# Shaping a nanobody against HmuV

The starting design is a nanobody that sets all three of its CDR loops against HmuV, a hemin import ATP-binding protein from an unclassified Marinobacterium.

Target: MPVHPFKRHKVSVILQAYDVDLFGHFSELSQSLSKFNLDPDMNVSSLLLQAGHSSGADEVLFESRSERVKTQLLLESILQRPFKTLSRGERQRVQLACDLVSRPNEPSLILIEEPCTAMDAEFKRRTVELLRSFKEEGYAVVVTLQEASLASRMGDYFYLLGTQDSVVEGDHSVLTVAHLRQLFEVEVESAEPTEEGYPQFTVSGSSF

Starting nanobody: EVQLVESGGGLVQAGGSLRLSCVASGITYGLIFMAWYRQPPGNERDWVATIAAGYAFYADSVKGRFTVSRDNAKNTLYLQMNSLEPEDTATYYCWDSIKQIWGQGTLVTVSS

Structure prediction before any mutation:
Amino acid sequence: MPVHPFKRHKVSVILQAYDVDLFGHFSELSQSLSKFNLDPDMNVSSLLLQAGHSSGADEVLFESRSERVKTQLLLESILQRPFKTLSRGERQRVQLACDLVSRPNEPSLILIEEPCTAMDAEFKRRTVELLRSFKEEGYAVVVTLQEASLASRMGDYFYLLGTQDSVVEGDHSVLTVAHLRQLFEVEVESAEPTEEGYPQFTVSGSSF
Amino acid sequence: EVQLVESGGGLVQAGGSLRLSCVASGITYGLIFMAWYRQPPGNERDWVATIAAGYAFYADSVKGRFTVSRDNAKNTLYLQMNSLEPEDTATYYCWDSIKQIWGQGTLVTVSS
Repeated sequence: MPVHPFKRHKVSVILQAYDVDLFGHFSELSQSLSKFNLDPDMNVSSLLLQAGHSSGADEVLFESRSERVKTQLLLESILQRPFKTLSRGERQRVQLACDLVSRPNEPSLILIEEPCTAMDAEFKRRTVELLRSFKEEGYAVVVTLQEASLASRMGDYFYLLGTQDSVVEGDHSVLTVAHLRQLFEVEVESAEPTEEGYPQFTVSGSSF
Repeated sequence: EVQLVESGGGLVQAGGSLRLSCVASGITYGLIFMAWYRQPPGNERDWVATIAAGYAFYADSVKGRFTVSRDNAKNTLYLQMNSLEPEDTATYYCWDSIKQIWGQGTLVTVSS
């Protein structure tokens, strides 16, 4: 278990106004940075196997983790396809799967950049469920996102990185129309909360 | 203007302690992704510790002896260094990932 005295068993979301490479400059975090390098000529099943080997997991634990990501991200029909032949959404799902399969078996920190940008609503929901399942196993998860409604459904703690070098941090209470309008300079409106009561947002009628 | 200013370096005997400070001026985003590096005399800069989204990470050589922390009210990143060894002698720098800027450094000398 990593020695990290706070924020264990949490999903922390960094909600940012535009795509900024926050983690790529910390080479010392490569074990915790979840971006697995994917060979575009390899098929999906071989990529998952390669990622599992990098984790150091024994065969039983690797198979269990591999099955979870295949099932949750609906990879079964594309396992034999080379990565380069996949759609953008399929590539993003495979990237996320490999990033997660490559994590050490012992709970640690998972850092994931922009896991959902090419996903439809169904796969965003599946990704929320998948990342929260890792949190329930004891991992600390840090994710960057650009959609506030998705952030609200995924996270327990938030860093709002606006366009003006300003940050608001806290629990769900920081996800307000006022903060989002100020930080992202868009006309944000409230939408119906989730069943759990988490806030949701729109811009021009579209989810934000 | 954004800048990082380190302080707290000095001469200390082996086994001693120092606390380094890195004051971030012109930064309002809460010291989310910052690190400490050190450069021993005549050597390359080595990573020491990182704070990222509330989590702390350490080089193996300093685990258990060094602690990184932040105080957002003071816009300051800290490095508490305990059980110092002569091999810890270096100029210590803080670095901010978001702005990709370095401080000027503060010298730590550990005598045997």

Numbering runs sequentially along each chain, without an antibody scheme. Every structure and outcome here comes from computational prediction rather than laboratory measurement.

In CDR1, the binder's Tyr29 and Ile32 rest on target Val167, while Phe33 meets target Ile14, Leu22, Phe23 and Phe26. In CDR2, Ala53, Tyr55 and Phe57 cover a largely hydrophobic surface including target Leu29, Leu109, Val142 and Tyr159. CDR3 lies by target His25 and Phe26. The binder's Arg70 and Lys99 form salt bridges with target Glu169 and Asp165, respectively.

Each trial mutates the working design, meaning the best so far, and is compared with it.

## The loops around target Phe26 and Val167

What does Y29F/I32S/F33Y/G54P do to the interface?

Result: The variant is a far poorer predicted binder and is set aside. It cannot be placed reliably on the target. The binder's Ile32 and Phe33 touched mostly nonpolar side chains, so hydroxyls there may be unwelcome, though no mutation is tested alone.

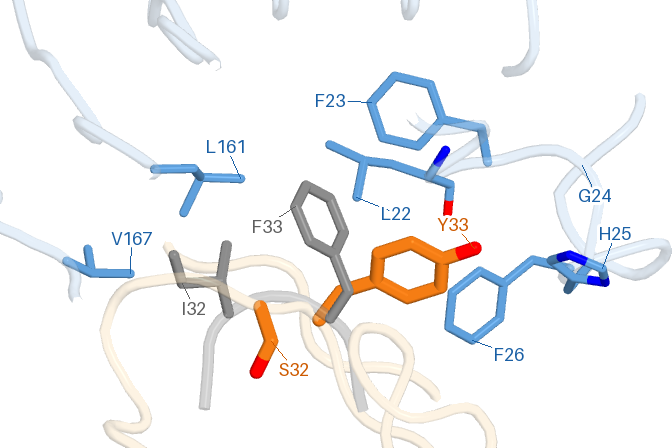
F33Y/I32S laid onto the earlier pose near target Phe26 and Val167, with old side chains gray, new ones orange and target residues blue. Here and below, any dashes link polar atoms that lie close in one sampled model; the text goes by what most predictions agree on, which may be fewer bonds.

How does F33L/A35Q/A56G/I98F fare?

Result: It is predicted to be deleterious. The binder shifts, and its Leu33 keeps only target Phe26 of the former hydrophobic cluster. The new Phe98 reaches target Leu22 and Leu161, but binder Thr28 loses its hydrogen bond and Trp47 leaves target Glu28. Gln35 and Gly56 make little or no contact.

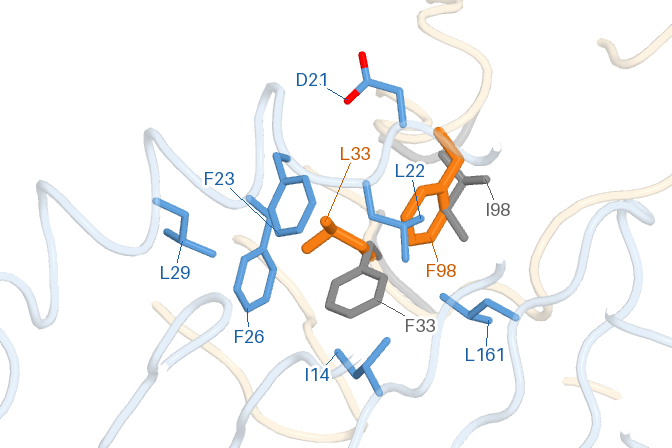
F33L/I98F beside target Leu22, Phe26 and Leu161.

What follows from Y29V/A53G/G54H/S97Y?

Result: Predicted binding is much poorer, with no dependable pose. Glycine removes the methyl group that binder Ala53 set against target Val142 and Tyr159, while positions 54 and 97 gain bulk. Any of these could contribute.

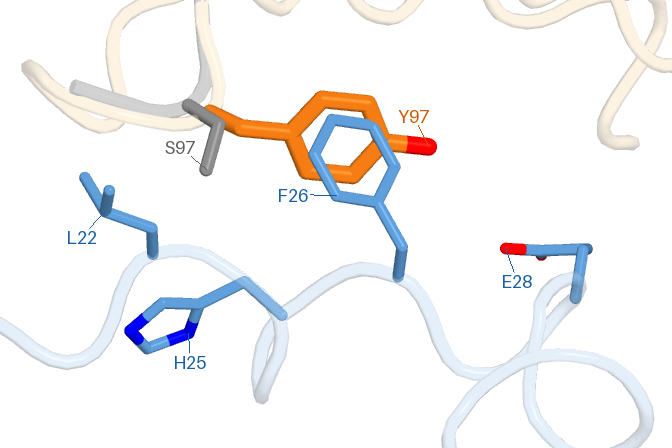
S97Y laid onto the earlier pose near target His25 and Phe26.

What happens with Y29F/F33L/Y55N/F57Y?

Result: The set is predicted to be strongly deleterious, and the binder's placement becomes uncertain. Small, polar asparagine probably cannot replace binder Tyr55 against target Leu109, Ala140 and Val142, but the other mutations may share the blame.

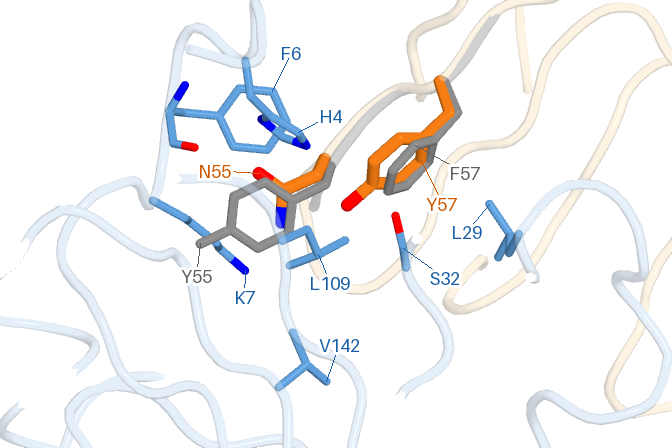
Y55N/F57Y laid onto the earlier pose near target Leu29, Leu109 and Val142.

And T28R/F33I/M34Y/S97W?

Result: This is a much poorer predicted binder, so the starting design stays. Binder Thr28 and Ser97 had hydrogen-bonded to the target backbone, and both become far larger. Without a trustworthy pose, crowding is only a guess.

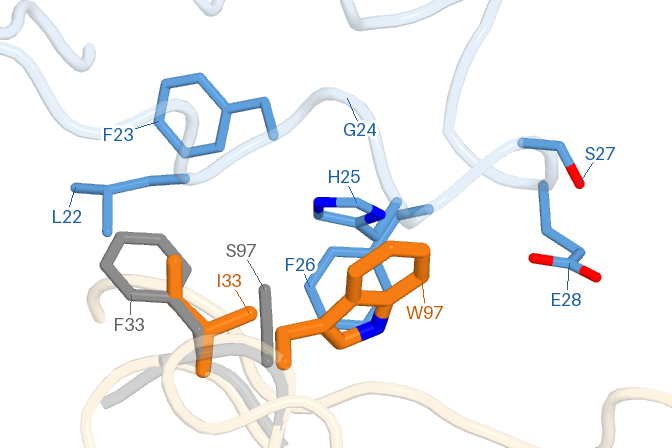
F33I/S97W laid onto the earlier pose near target Leu22 and Phe26.

What comes of Y29S/G30S/A52L/K99R?

Result: The variant is a better predicted binder and becomes the working design. Binder Ala52 had no steady contact, whereas Leu52 reaches target Phe23 and Leu111, plausibly filling a hydrophobic gap. Ser29 hydrogen-bonds to the backbone of target Val167, with Ser30 just grazing that strand. The gain comes even though Arg99 lacks the old salt bridge to target Asp165.

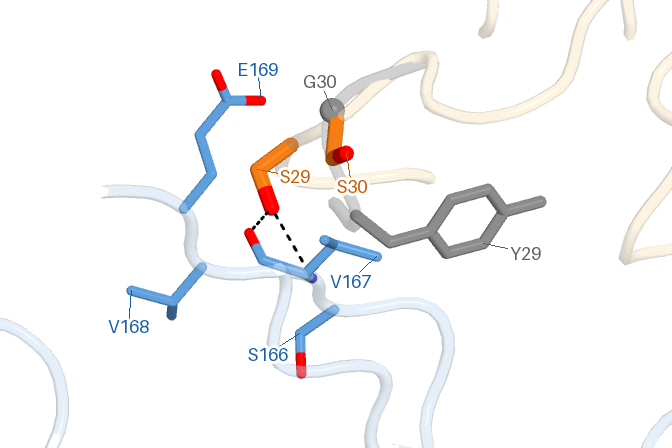
Y29S/G30S along target Val167 and Glu169, with the old binder laid onto the new pose.

## CDR2 and the target's N-terminal stretch

Does Y58K change anything?

Result: It is predicted to be neutral and is not kept. Binder Tyr58 rested on target Val3, and lysine makes no lasting contact, suggesting that this peripheral touch matters little.

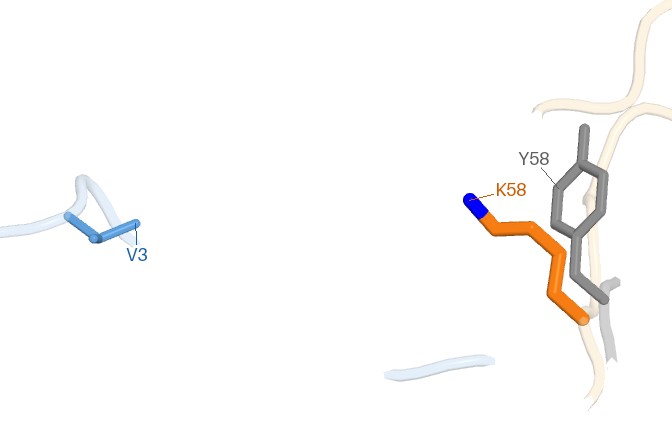
Y58K beside target Val3.

What is the effect of G54A/Y55F?

Result: Predicted binding is poorer. Binder Tyr55 now spans target Phe6, Lys7, Leu109, Ala140 and Val142 in the working design and hydrogen-bonds to the Lys7 backbone. Phe55 keeps only Val142, while Ala54 merely brushes the target. The pose shifts, breaking the salt bridge from binder Arg70 to target Glu169.

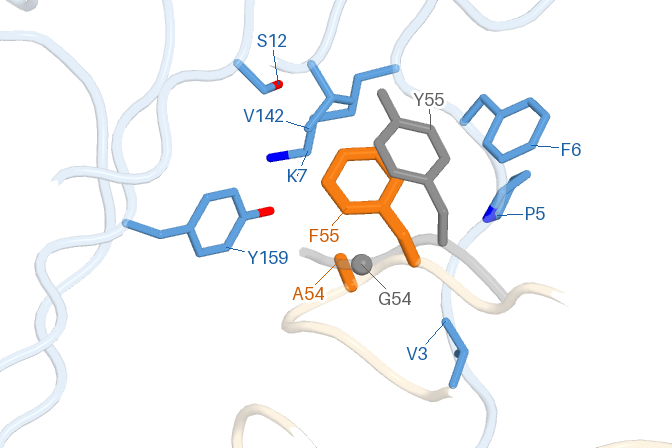
G54A/Y55F near target Lys7, Val142 and Tyr159.

How about Y55F/Y58R?

Result: This pair is predicted to be deleterious. The pose moves again, binder Phe55 holds only target Leu109, and Arg58 finds no partner. Since lysine was tolerated at 58, the missing Tyr55 hydroxyl is the likelier cause. It may anchor the ring in place.

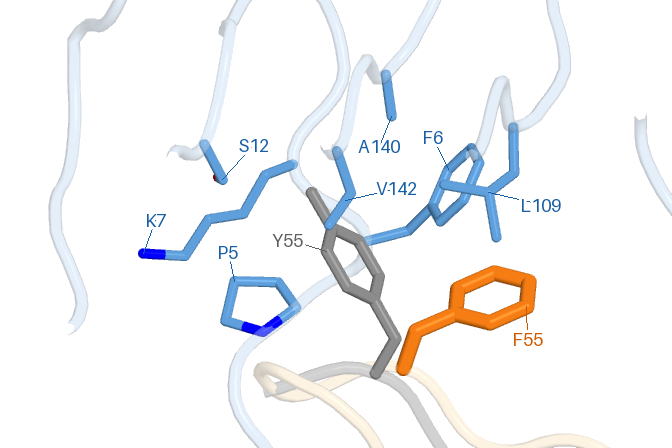
Y55F near target Lys7, Leu109 and Val142.

Where does G54I/R99K lead?

Result: It gives a far poorer predicted binder, with no reliable pose. Lys99 was accommodated in the starting design, so suspicion falls on Ile54. Binder Gly54 sits close to target Tyr159, where a branched side chain may lack room or strain the loop.

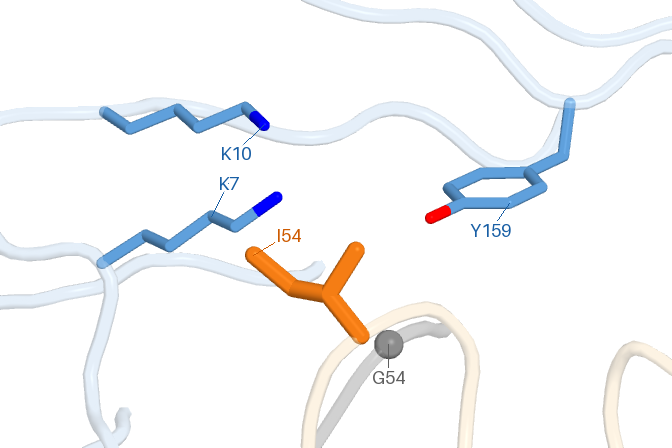
G54I laid onto the earlier pose near target Lys10 and Tyr159.

## The hydrophobic center and its rim

What does F33L/S97Y bring?

Result: Predicted binding is essentially unchanged, and the working design stays. Binder Leu33 loses target Phe26 and only skims Leu22. Tyr97 settles against target His25 and Phe26, where Ser97 no longer had a steady contact. One change may offset the other.

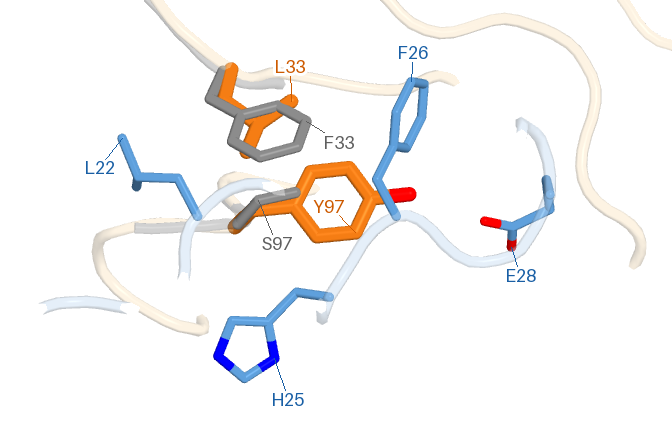
F33L/S97Y near target Leu22, His25 and Phe26.

How does the interface take L52F/Y55F?

Result: The pair is predicted to be deleterious. Binder Phe52 trades target Phe23 and Leu111 for Ile14 and Leu22. Phe55 again lacks the hydrogen bond to target Lys7, so the cost of Phe52 itself is unclear.

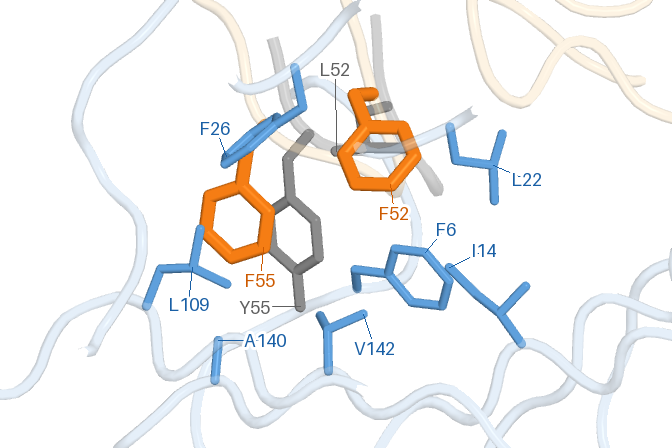
L52F/Y55F among target Ile14, Leu22 and Leu109.

What about S97K alone?

Result: The mutation is predicted to be beneficial and is carried forward. Unlike serine, binder Lys97 lies against target Phe26 and forms a salt bridge with Glu28. A long nonpolar stem with a charged tip seems to suit an aromatic ring beside an acid. Binder Thr50 also gains a hydrogen bond to Glu28.

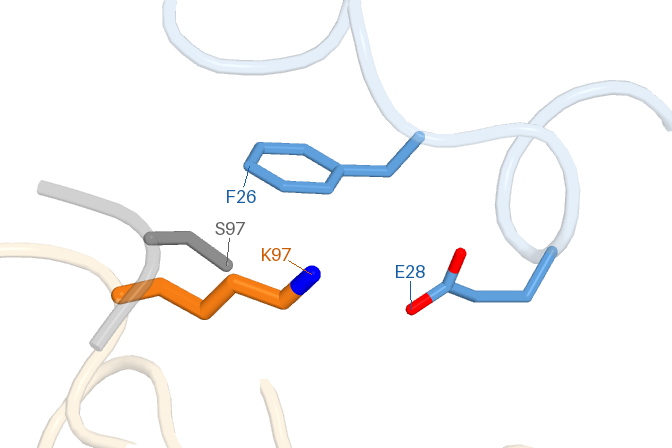
S97K beside target Phe26 and Glu28.

What does I27F/F33Y/A53V/G54L produce?

Result: A much poorer predicted binder emerges, with no credible placement. All these side chains grow, including those at binder positions 53 and 54 beside target Tyr159. Crowding is plausible, as is a poor fit for the Tyr33 hydroxyl among hydrophobic neighbors.

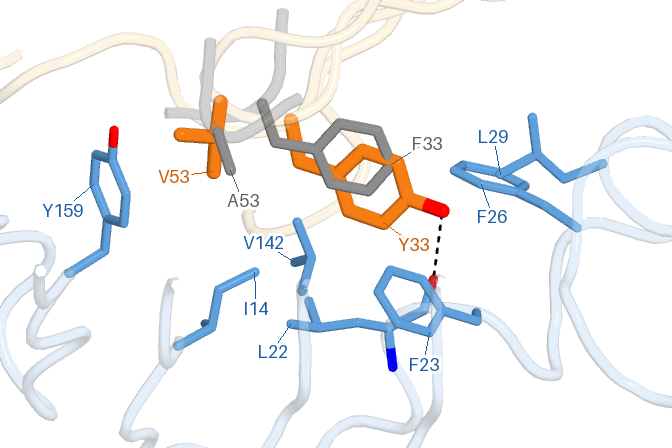
F33Y/A53V near target Phe26, Val142 and Tyr159.

## CDR1 and the target strand at Val167

What happens under S29G/I32V?

Result: This is a better predicted binder and takes over as the working design. Binder Gly29 makes only slight contact with target Val167, and Val32 keeps Tyr159 and Val167 but gives up Ile14 and Leu161. Meanwhile, binder Thr28 gains a backbone-to-backbone hydrogen bond with Val167. Smaller side chains may let the loop settle along the strand.

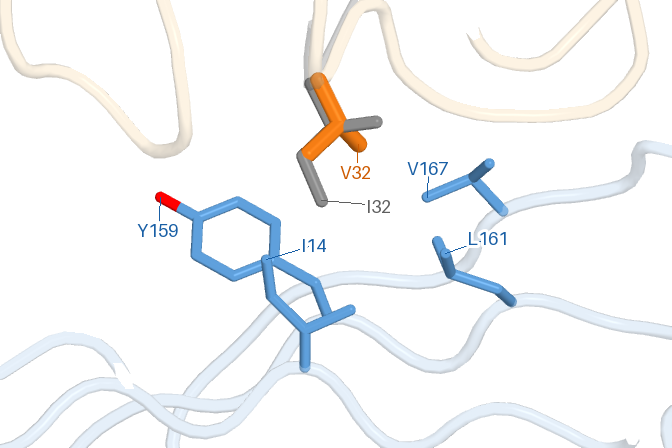
I32V near target Tyr159, Leu161 and Val167.

How does S30N/L52A turn out?

Result: It is predicted to be strongly deleterious and is dropped. Binder Asn30 retains the backbone bond to target Val167 that Ser30 now makes, but loses the hydrogen bond to Glu169. Ala52 hardly reaches target Phe23 and leaves Leu29 and Leu111, probably reopening a gap. Binder Tyr55 also loses its backbone partner. The two mutations' shares cannot be separated.

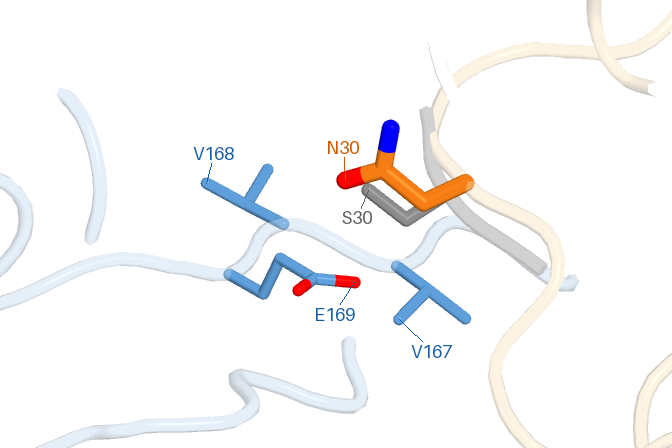
S30N beside target Val167 and Glu169.

## What the target wants

The best design carries Y29G/G30S/I32V/A52L/S97K/K99R. It is a far better predicted binder than the start, with a confidently modelled interface.

Final nanobody: EVQLVESGGGLVQAGGSLRLSCVASGITGSLVFMAWYRQPPGNERDWVATILAGYAFYADSVKGRFTVSRDNAKNTLYLQMNSLEPEDTATYYCWDKIRQIWGQGTLVTVSS

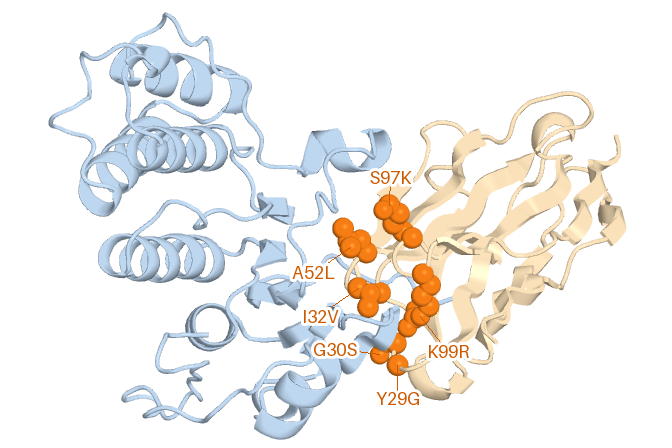
The final complex, with the target pale blue, the binder pale orange and side chains that differ from the start as orange spheres.

The predictions favor a hydrophobic center, with binder Phe33 on target Leu22 and Phe26, Leu52 on Phe23, Leu29 and Leu111, and Phe57 on Leu29 and Leu109. Binder position 55 appears to need tyrosine, whose ring covers nonpolar residues while its hydroxyl can reach the target Lys7 backbone. Beside target Tyr159, small Ala53 and Gly54 are preferred.

In CDR1, compact side chains accompany backbone pairing of binder Thr28 and Ser30 with target Val167, while Ser30 and framework Arg70 engage target Glu169. Lysine is favored at binder position 97, although the final model retains its contact with target Phe26 without the Glu28 salt bridge.

The predictions argue against enlarging Gly54, removing the Tyr55 hydroxyl, shrinking Leu52 or adding a hydroxyl to Phe33. Each warning comes from combined mutations, so each remains an inference.